# Reading an antibody interface on a plasmid mobilization protein

The target is a plasmid mobilization protein from Salinibacter ruber, possibly just one domain of it. The site is a helical surface rich in glutamate and aspartate, with nonpolar residues among them.

Target sequence: MAKKDQQLTVRVSEEEKREIERRAGAAGRSVSRYLAEAGLSDDGQMEEEKRAELMEELGDILEELQAIGTNVNQIAYRLNARKPVPPEAVERAAEAVEQASDVVIEAIEEVA

The binder is an antibody Fv with heavy and light variable domains, starting from: VH: QVQLQQSDAELVKPGASVKISCKASGYTFTSYKMHWAKQKPEQGLEWIGYINPRNGVTKYNEKFKGKATLTADKSSSTAYMQLNSLTSEDSAVYFCKRGLYKHWGQGTTLTVSS VL: DIQMTQSPASLSVSVGETVTITCRASENVKIYLAWYQQKQGKSPQLLVYALSLLADGVPSRFSGSGSGTQYSLKINSLQSEDFGSYYCQHSKRTPFTFGGGTRLEIK

In silico complex, binder last:
């Protein structure tokens, strides 16, 4: 076990100092212990990991939306050229929009 | 708090019909599709279908077309599933589920017995 | 229809072990995959949504992953409260089929 013989120094505003002291007191901790626990807490790391996972998911959703857009453009092109469009292609495009939308709605609710 | 309260267990005779209710609260009823699933012991979960309460549009698993009819009542925030021409194969626990993921009703046990 | 083949069907393991449950889809279901835990006599509980995102309150020892047509739920350092049944479900297009389930028993 390493000894606790290192020191961190930070500058804070007067208002920040009061609030940190209030929170440490409410938690039954010294200011030093409160700050060390908060800085080492999984909450801070979990927040960053959760943000990174959400960013990746938004990228995947964007790719899905771009693919849907390509399919809709192909349908519009064929209609404008008066060519046949299979009914199932239109249905698949509509369903893809609904499924992507449902995922976004539920992801927003889950992180809110 | 989102809650889905299903109707009580049913004991019915073969050939009858039953209507299971799912009363929603804690959210805007018309903002999410209501899904239904069937679970028999040792056979796992089967998706039955959904209804979109906003416009009444339904989608069904082909296996359940003709067996199940999904409806929704906006004024009472309640979704319904009617099961017709009941047989012992319809004995199961039935769940309602709001949307894709998190919120399930508590389940309604249906027993079809002669 | 998209078929979901889940394996293993049952598994008996000790607390502390690492478990992997697999679902194979008949086509790529992209982000449209969820995992559920179900205790005897209870409703399913969401573990993972949108392929890899943990639902709120789910312990970090659970993780979902996948690519192509193969998807996995991993449980590190299994705990006694993790026994029950597990199901995958896709939501890419109707019907939104479930995997056949995995019964996890703790020794």
């Amino acid at each position: 076990m390493a000894k606790k013989d290192q020191q961190l120094t930070v500058r804070v505003s007067e208002e920040e100092k009061r609030e940190i002291e209030r929170r440490a007191g409410a938690a039954g901790r010294s200011v030093s212990r409160y700050l060390a626990e908060a800085g080492l807490s999984d909450d801070g790391q979990m927040e960053e990991e959760k943000r990174a996972e959400l960013m990746e998911e938004l990228g995947d959703i964007l790719e899905e939306l771009q693919a849907i857009g390509t399919n809709v453009n192909q349908i519009a092109y064929r209609l404008n050229a008066r060519k046949p469009v299979p009914p199932e292609a239109v249905e698949r495009a509509a369903e893809a929009v609904e499924q992507a939308s449902d995922v976004v709605i539920e992801a927003i609710e889950e992180v809110a | 708090q989102v809650q889905l309260q299903q109707s009580d267990a049913e004991l019915v005779k073969p050939g009858a019909s039953v209507k299971i209710s799912c009363k929603a609260s804690g959210y805007t009823f018309t903002s999410y599709k209501m899904h239904w699933a069937k679970q028999k012991p040792e056979q796992g979960l089967e998706w039955i279908g959904y209804i979109n309460p906003r416009n009444g549009v339904t989608k069904y698993n082909e296996k359940f077309k003709g067996k199940a009819t999904l409806t929704a009542d906006k004024s009472s925030s309640t979704a319904y599933m009617q099961l017709n021409s009941l047989t012992s194969e319809d004995s199961a626990v039935y769940f309602c589920k709001r949307g894709l993921y998190k919120h399930w009703g508590q389940g309604t046990t249906l027993t079809v017995s002669s | 229809d998209i078929q979901m083949t889940q394996s293993p069907a049952s598994l008996s393991v000790s607390v502390g072990e690492t478990v992997t449950i697999t679902c194979r889809a008949s086509e790529n279901v992209k982000i449209y995959l969820a995992w559920y835990q179900q205790k005897q006599g209870k409703s399913p509980q969401l573990l993972v949504y949108a392929l890899s995102l943990l639902a709120d309150g789910v312990p970090s020892r659970f993780s979902g992953s996948g690519s192509g047509t193969q998807y996995s739920l991993k449980i590190n350092s299994l705990q006694s409260e993790d026994f029950g049944s597990y199901y995958c479900q896709h939501s890419k297009r109707t019907p939104f089929t479930f995997g056949g389930g995995t019964r996890l028993e703790i020794k």

Numbering is sequential along each chain and follows no antibody scheme. All structures and binding effects here are computed estimates that experiments would have to confirm. Each mutant is made from and compared with the baseline, the best design so far.

## The CDR3 loops and their surroundings

The first mutant changes light Arg93 to Asp and light Thr94 to Tyr. Arg93 rests against target Glu95, and Thr94 hydrogen-bonds to it. The prediction is about level, so the baseline stays. Asp93 only grazes the target, while Tyr94 lies against Glu95 without those hydrogen bonds. New salt bridges elsewhere, including heavy Lys59 to target Glu95, may offset the loss.

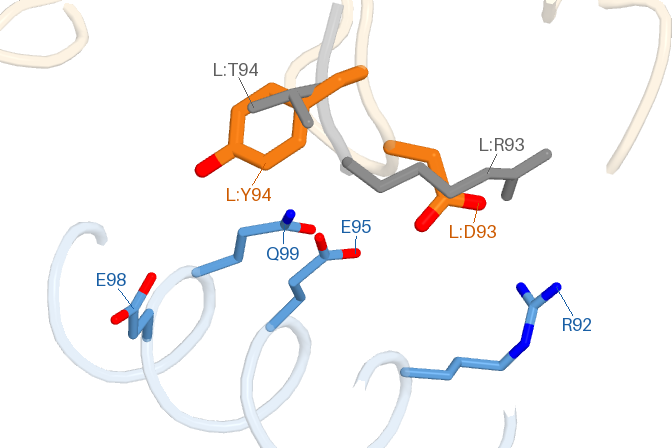
Light Arg93 to Asp and Thr94 to Tyr, with old side chains gray, new ones orange, and target Arg92, Glu95, Glu98 and Gln99 blue. The close-ups each come from a single predicted structure, whose polar contacts are dashed; the text counts only contacts that most of the models share.

Next, heavy Gly99 to Arg is paired with light Lys92 to Arg. The old residues just brush target Glu106 and Gln99, respectively. The pair is expected to hurt and is dropped. No reliable pose emerges, so any reason is tentative, but the heavy loop may need glycine's small size or flexibility.

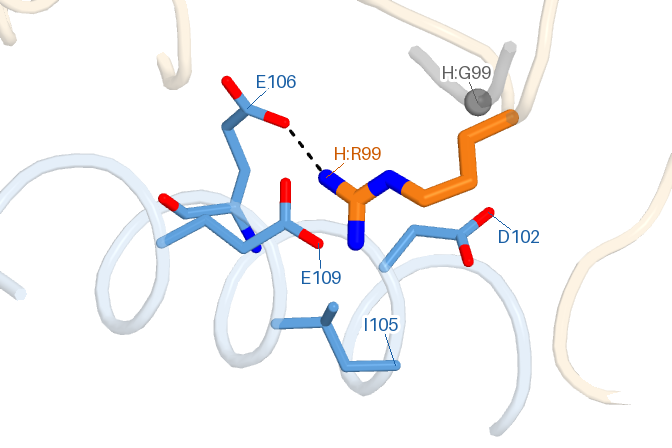
Heavy Gly99 to Arg, near target Asp102, Ile105, Glu106 and Glu109.

Heavy Tyr101 to Lys and light Asp56 to Tyr replace a ring lying on target Glu106 and a residue whose backbone hydrogen-bonds to target Glu110. This mutant comes out far behind in the prediction. It cannot be placed with confidence. Losing the ring may cost more than a positive charge repays, though either mutation could be responsible.

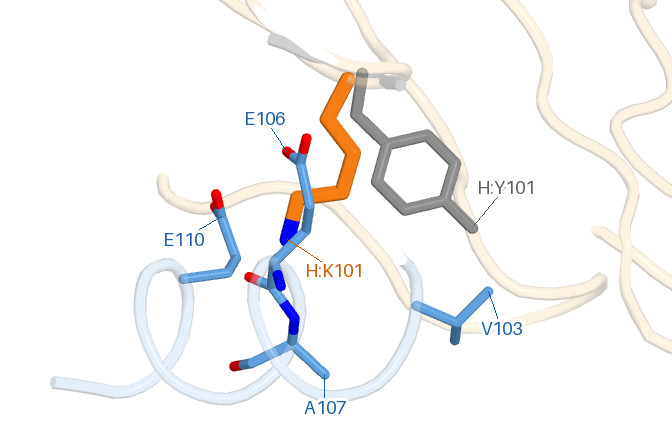
Heavy Tyr101 to Lys, overlaid on the baseline pose, with target Val103, Glu106, Ala107 and Glu110.

Light Tyr49 to Leu alters a framework residue touching target Ala107 and Glu110, while light Arg93 to Tyr alters a contact with target Glu95. Together they are expected to help, and both join the baseline. Leu49 keeps the same partners, and Tyr93 has no stable contact here. Heavy Tyr32 gains a hydrogen bond to target Glu109 and heavy Lys59 a salt bridge to target Glu95, although light Thr94 loses its hydrogen bonds. The gain may come from the interface settling differently, and neither mutation can be credited alone.

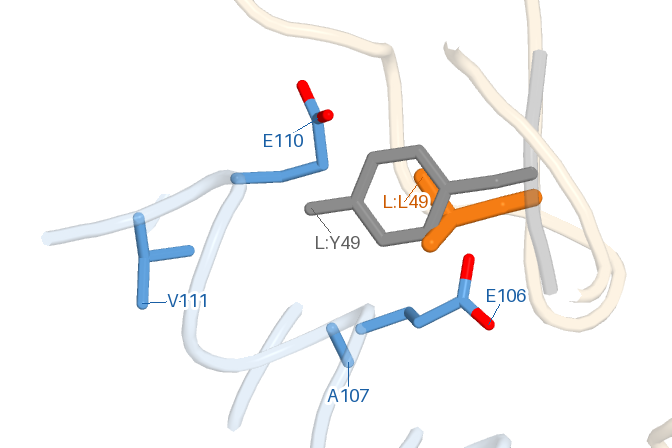
Light Tyr49 to Leu, beside target Glu106, Ala107, Glu110 and Val111.

## The center of the site and its acidic flanks

Heavy Arg98 to Gly comes with light Tyr32 to Ser. The arginine forms a salt bridge with target Glu109. The tyrosine hydrogen-bonds to target Glu64 and nestles against it, Gln99, Ala100 and Val103. The prediction puts this mutant far behind, and it is discarded. There is no trustworthy pose, but such short replacements probably cannot supply either set of contacts.

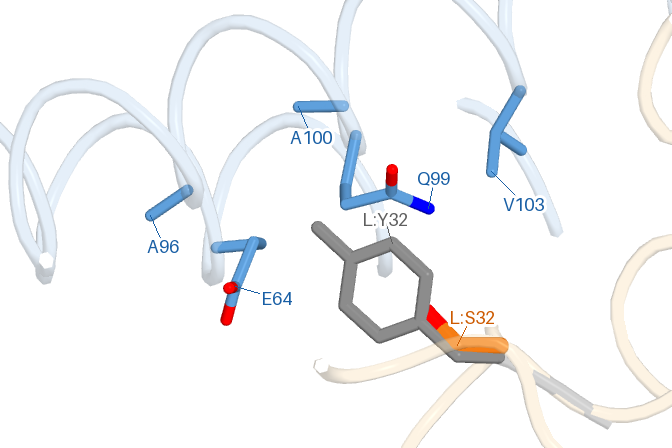
Light Tyr32 to Ser, overlaid on the baseline pose, with target Glu64, Ala96, Gln99, Ala100 and Val103.

In the second light loop, Ala50 to Gly accompanies Ser52 to Arg. Ala50 skims target Glu57 and Val103, and Ser52 hydrogen-bonds to Glu57. The mutant comes out ahead in the prediction and becomes the baseline. Arg52 forms salt bridges with target Glu56 and Asp60, and light Lys30 gains bridges to target Asp60 and Glu63. A long, positive side chain plausibly suits this acidic patch, though Gly50, which hardly meets the target, may also contribute.

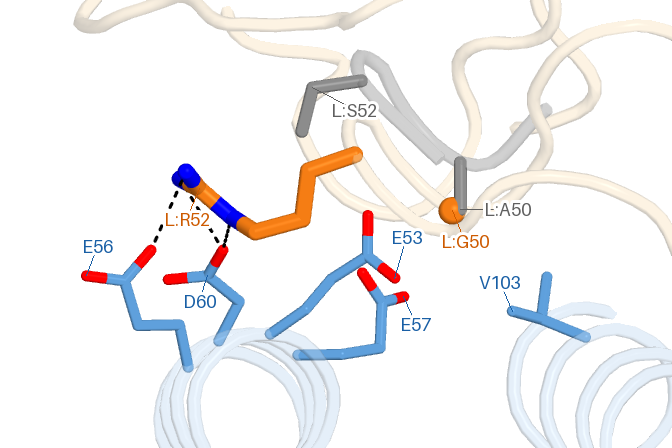
Light Ala50 to Gly and Ser52 to Arg, with target Glu53, Glu56, Glu57, Asp60 and Val103.

Heavy Leu100 to Thr changes a side chain resting on target Asp102 and Val103. Predicted binding is essentially unchanged, and leucine stays. Threonine loses that packing but keeps the backbone hydrogen bond to target Glu106, suggesting that the backbone matters more than the side chain here.

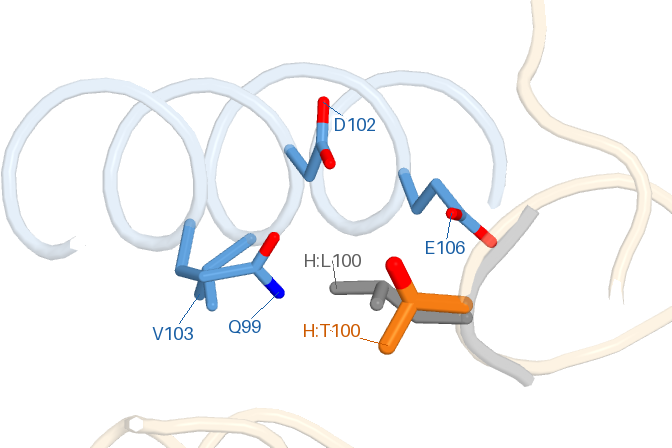
Heavy Leu100 to Thr, near target Gln99, Asp102, Val103 and Glu106.

Light Tyr32 to Asn and light Asp56 to Gly revisit the ring between target Glu64 and Val103 and the backbone contact with target Glu110. These mutations are expected to hurt and are not kept. Gly56 preserves the backbone bond, whereas Asn32 only grazes target Gln99 and Val103. The missing ring is therefore the likelier cause.

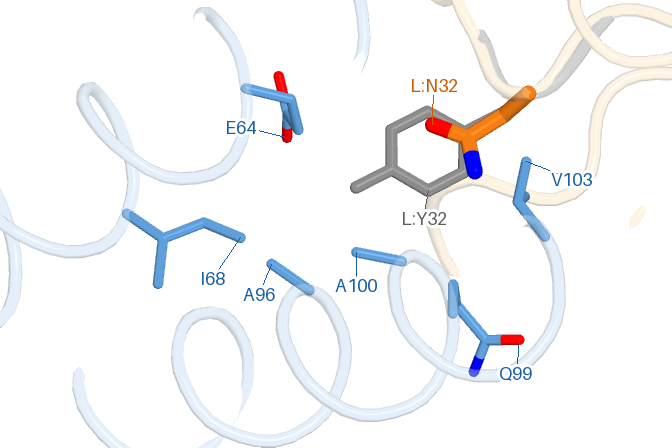
Light Tyr32 to Asn, with target Glu64, Ile68, Ala96, Gln99, Ala100 and Val103.

Heavy Tyr101 to Phe removes the hydroxyl from a ring that now touches target Val103 and Glu106. This single mutation is expected to help and is carried forward. Phe101 keeps both contacts and the backbone hydrogen bond to Glu106, so its own contacts do not explain the gain. Small shifts may: light Ile31 reaches target Val103, and the light Leu51 backbone bonds to target Glu57, although some packing elsewhere is lost.

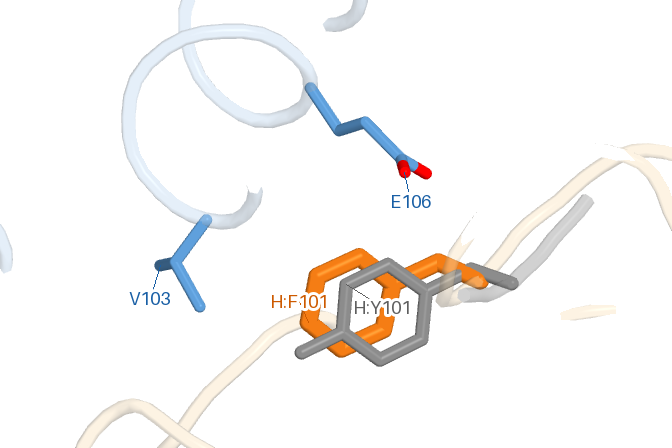
Heavy Tyr101 to Phe, against target Val103 and Glu106.

## The light-chain loops and their heavy-chain partners

Light Leu54 to Ile and light Lys92 to Tyr change peripheral residues. Leu54 has only a glancing contact with target Glu110, as Lys92 does with target Glu64, Glu95 and Gln99. The prediction is roughly a tie, leaving the baseline in place. Ile54 makes no lasting contact and Tyr92 remains marginal, which probably explains the lack of effect.

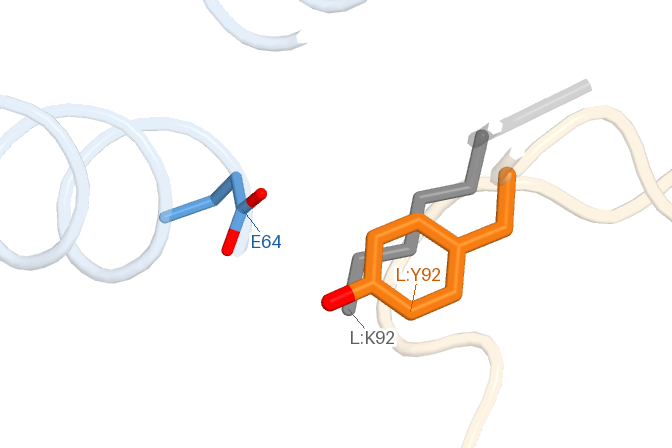
Light Lys92 to Tyr, near target Glu64.

Light Ile31 to Gly is combined with light Tyr93 to Asp. Ile31 sits among target Asp60, Ile61, Glu64 and Val103, and Tyr93 by now leans on target Arg92 and Glu95. The pair is expected to hurt badly. The antibody adopts a different pose, with Gly31 lacking steady contact and Asp93 bridging to target Lys50. Losing isoleucine's packing may unseat the original arrangement, though the new charge could contribute.

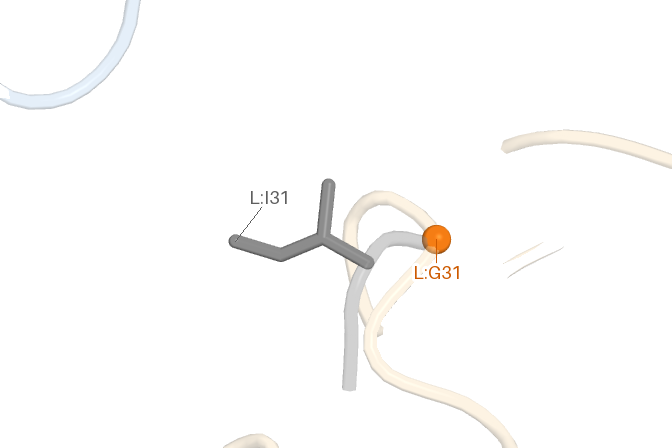
Light Ile31 to Gly, with the baseline binder overlaid on the mutant's pose and no target residue near enough to draw.

Heavy Tyr50 to Asp changes a residue that just reaches target Glu98, while light Ile31 to Leu reshapes the side chain between target Asp60, Ile61, Glu64 and Val103. This mutant falls far behind in the prediction. Leu31 keeps those partners except Asp60, heavy Asp50 has no steady contact, and heavy Lys33 loses its bridge to target Asp102. Altered branching, added negative charge near an acidic surface, or both could be responsible.

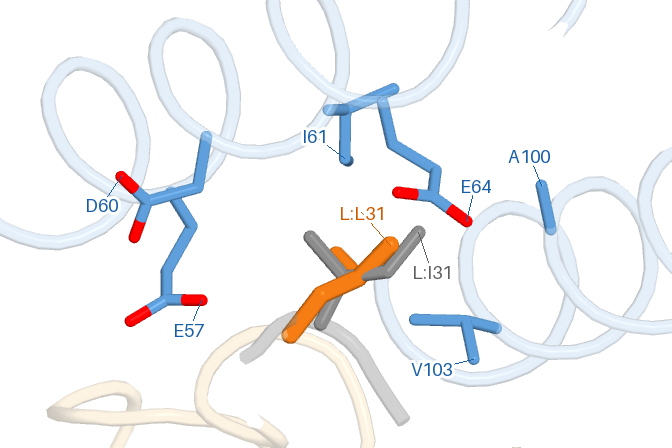
Light Ile31 to Leu, among target Glu57, Asp60, Ile61, Glu64, Ala100 and Val103.

Light Tyr32 to Asp, made alone, replaces the ring that contacts target Glu64, Gln99, Ala100 and Val103. It is expected to hurt greatly, so tyrosine stays. Asp32 holds no stable contact, and neighboring light Ile31 loses target Val103. Lost packing and hydrogen bonding would fit the Ser, Asn and Asp mutants alike, and aspartate may also be repelled by target Glu64.

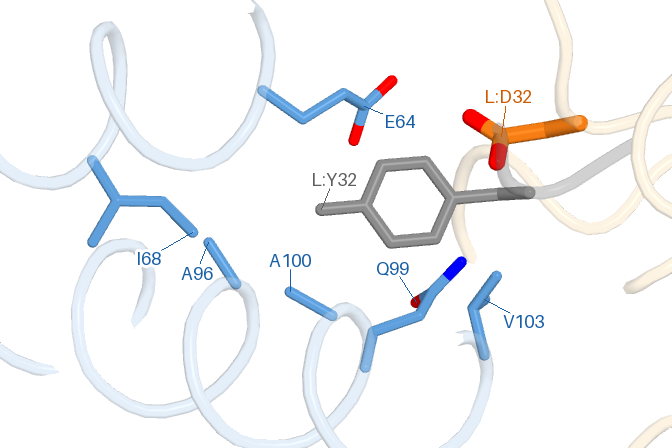
Light Tyr32 to Asp, with target Glu64, Ile68, Ala96, Gln99, Ala100 and Val103.

Heavy Phe101 to Asn is paired with light Arg52 to Lys. The ring lies on target Val103 and Glu106, and the arginine now bridges to target Glu53, Glu56, Glu57 and Asp60. The mutant comes out behind in the prediction and is set aside. Asn101 retains only the backbone bond to Glu106, and Lys52 bridges only to Glu56 and Asp60. Both losses may matter, since asparagine lacks a broad nonpolar face and lysine cannot spread its hydrogen bonds as widely as arginine.

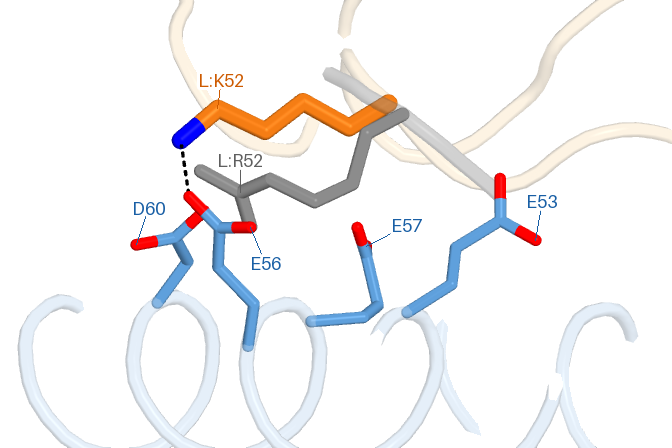
Light Arg52 to Lys, facing target Glu53, Glu56, Glu57 and Asp60.

Light Ser91 to Tyr and light Tyr93 to His change a small residue whose backbone bonds to target Gln99 and a ring against target Arg92 and Glu95. The prediction leaves this pair far behind, and neither is kept. His93 has no steady partner. Tyr91 keeps its backbone bond and reaches target Val103, but heavy Phe101 and light Ile31 both lose that valine, suggesting that the added bulk displaces them.

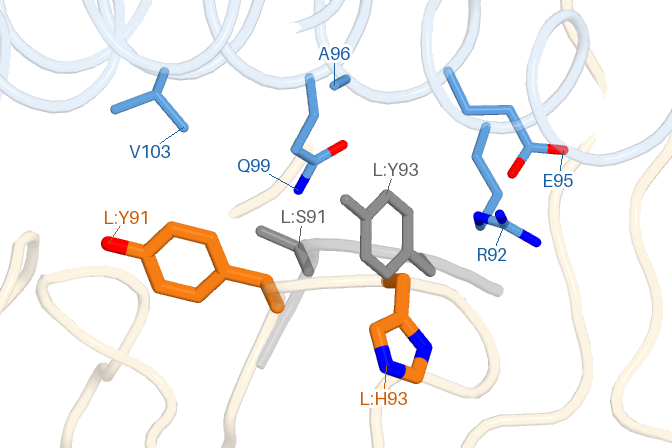
Light Ser91 to Tyr and Tyr93 to His, with target Arg92, Glu95, Ala96, Gln99 and Val103.

## The whole interface

The best design carries heavy Tyr101 to Phe together with light Tyr49 to Leu, Ala50 to Gly, Ser52 to Arg and Arg93 to Tyr. It comes out far ahead of the start in the prediction, with a confidently modelled interface.

Its sequence is: VH: QVQLQQSDAELVKPGASVKISCKASGYTFTSYKMHWAKQKPEQGLEWIGYINPRNGVTKYNEKFKGKATLTADKSSSTAYMQLNSLTSEDSAVYFCKRGLFKHWGQGTTLTVSS VL: DIQMTQSPASLSVSVGETVTITCRASENVKIYLAWYQQKQGKSPQLLVLGLRLLADGVPSRFSGSGSGTQYSLKINSLQSEDFGSYYCQHSKYTPFTFGGGTRLEIK

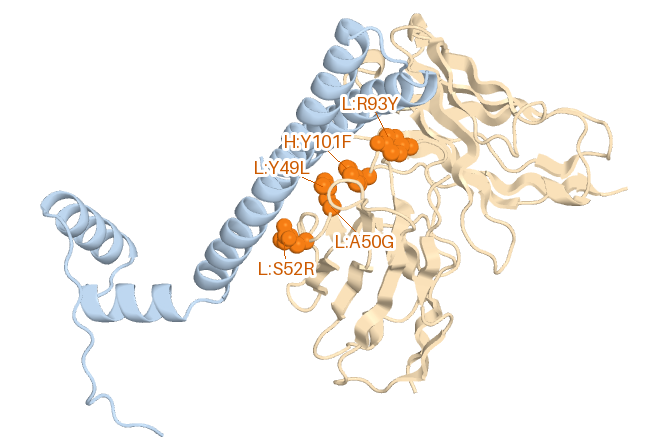
The whole final complex, with the target pale blue, the binder pale orange, and side chains that differ from the start as orange spheres.

The predictions favor a snug nonpolar center around target Val103, with tyrosine at light 32, phenylalanine at heavy 101 and probably isoleucine at light 31. Around it, they favor positive side chains facing the target's acids. Light Arg52 and Lys30 cover the target stretch from Glu53 to Glu63, while heavy Lys33, Arg98 and Lys102 cover Glu98 to Glu110, although none of these is tested alone. Heavy 100 and light 54 tolerate the substitutions tried.

The predictions argue against shrinking the central side chains, placing an acid at light 32 and, less certainly, adding bulk at light 91 or heavy 99. Positive charge alone is not expected to suffice: it seems to help where it can reach an acidic patch while leaving the central packing intact.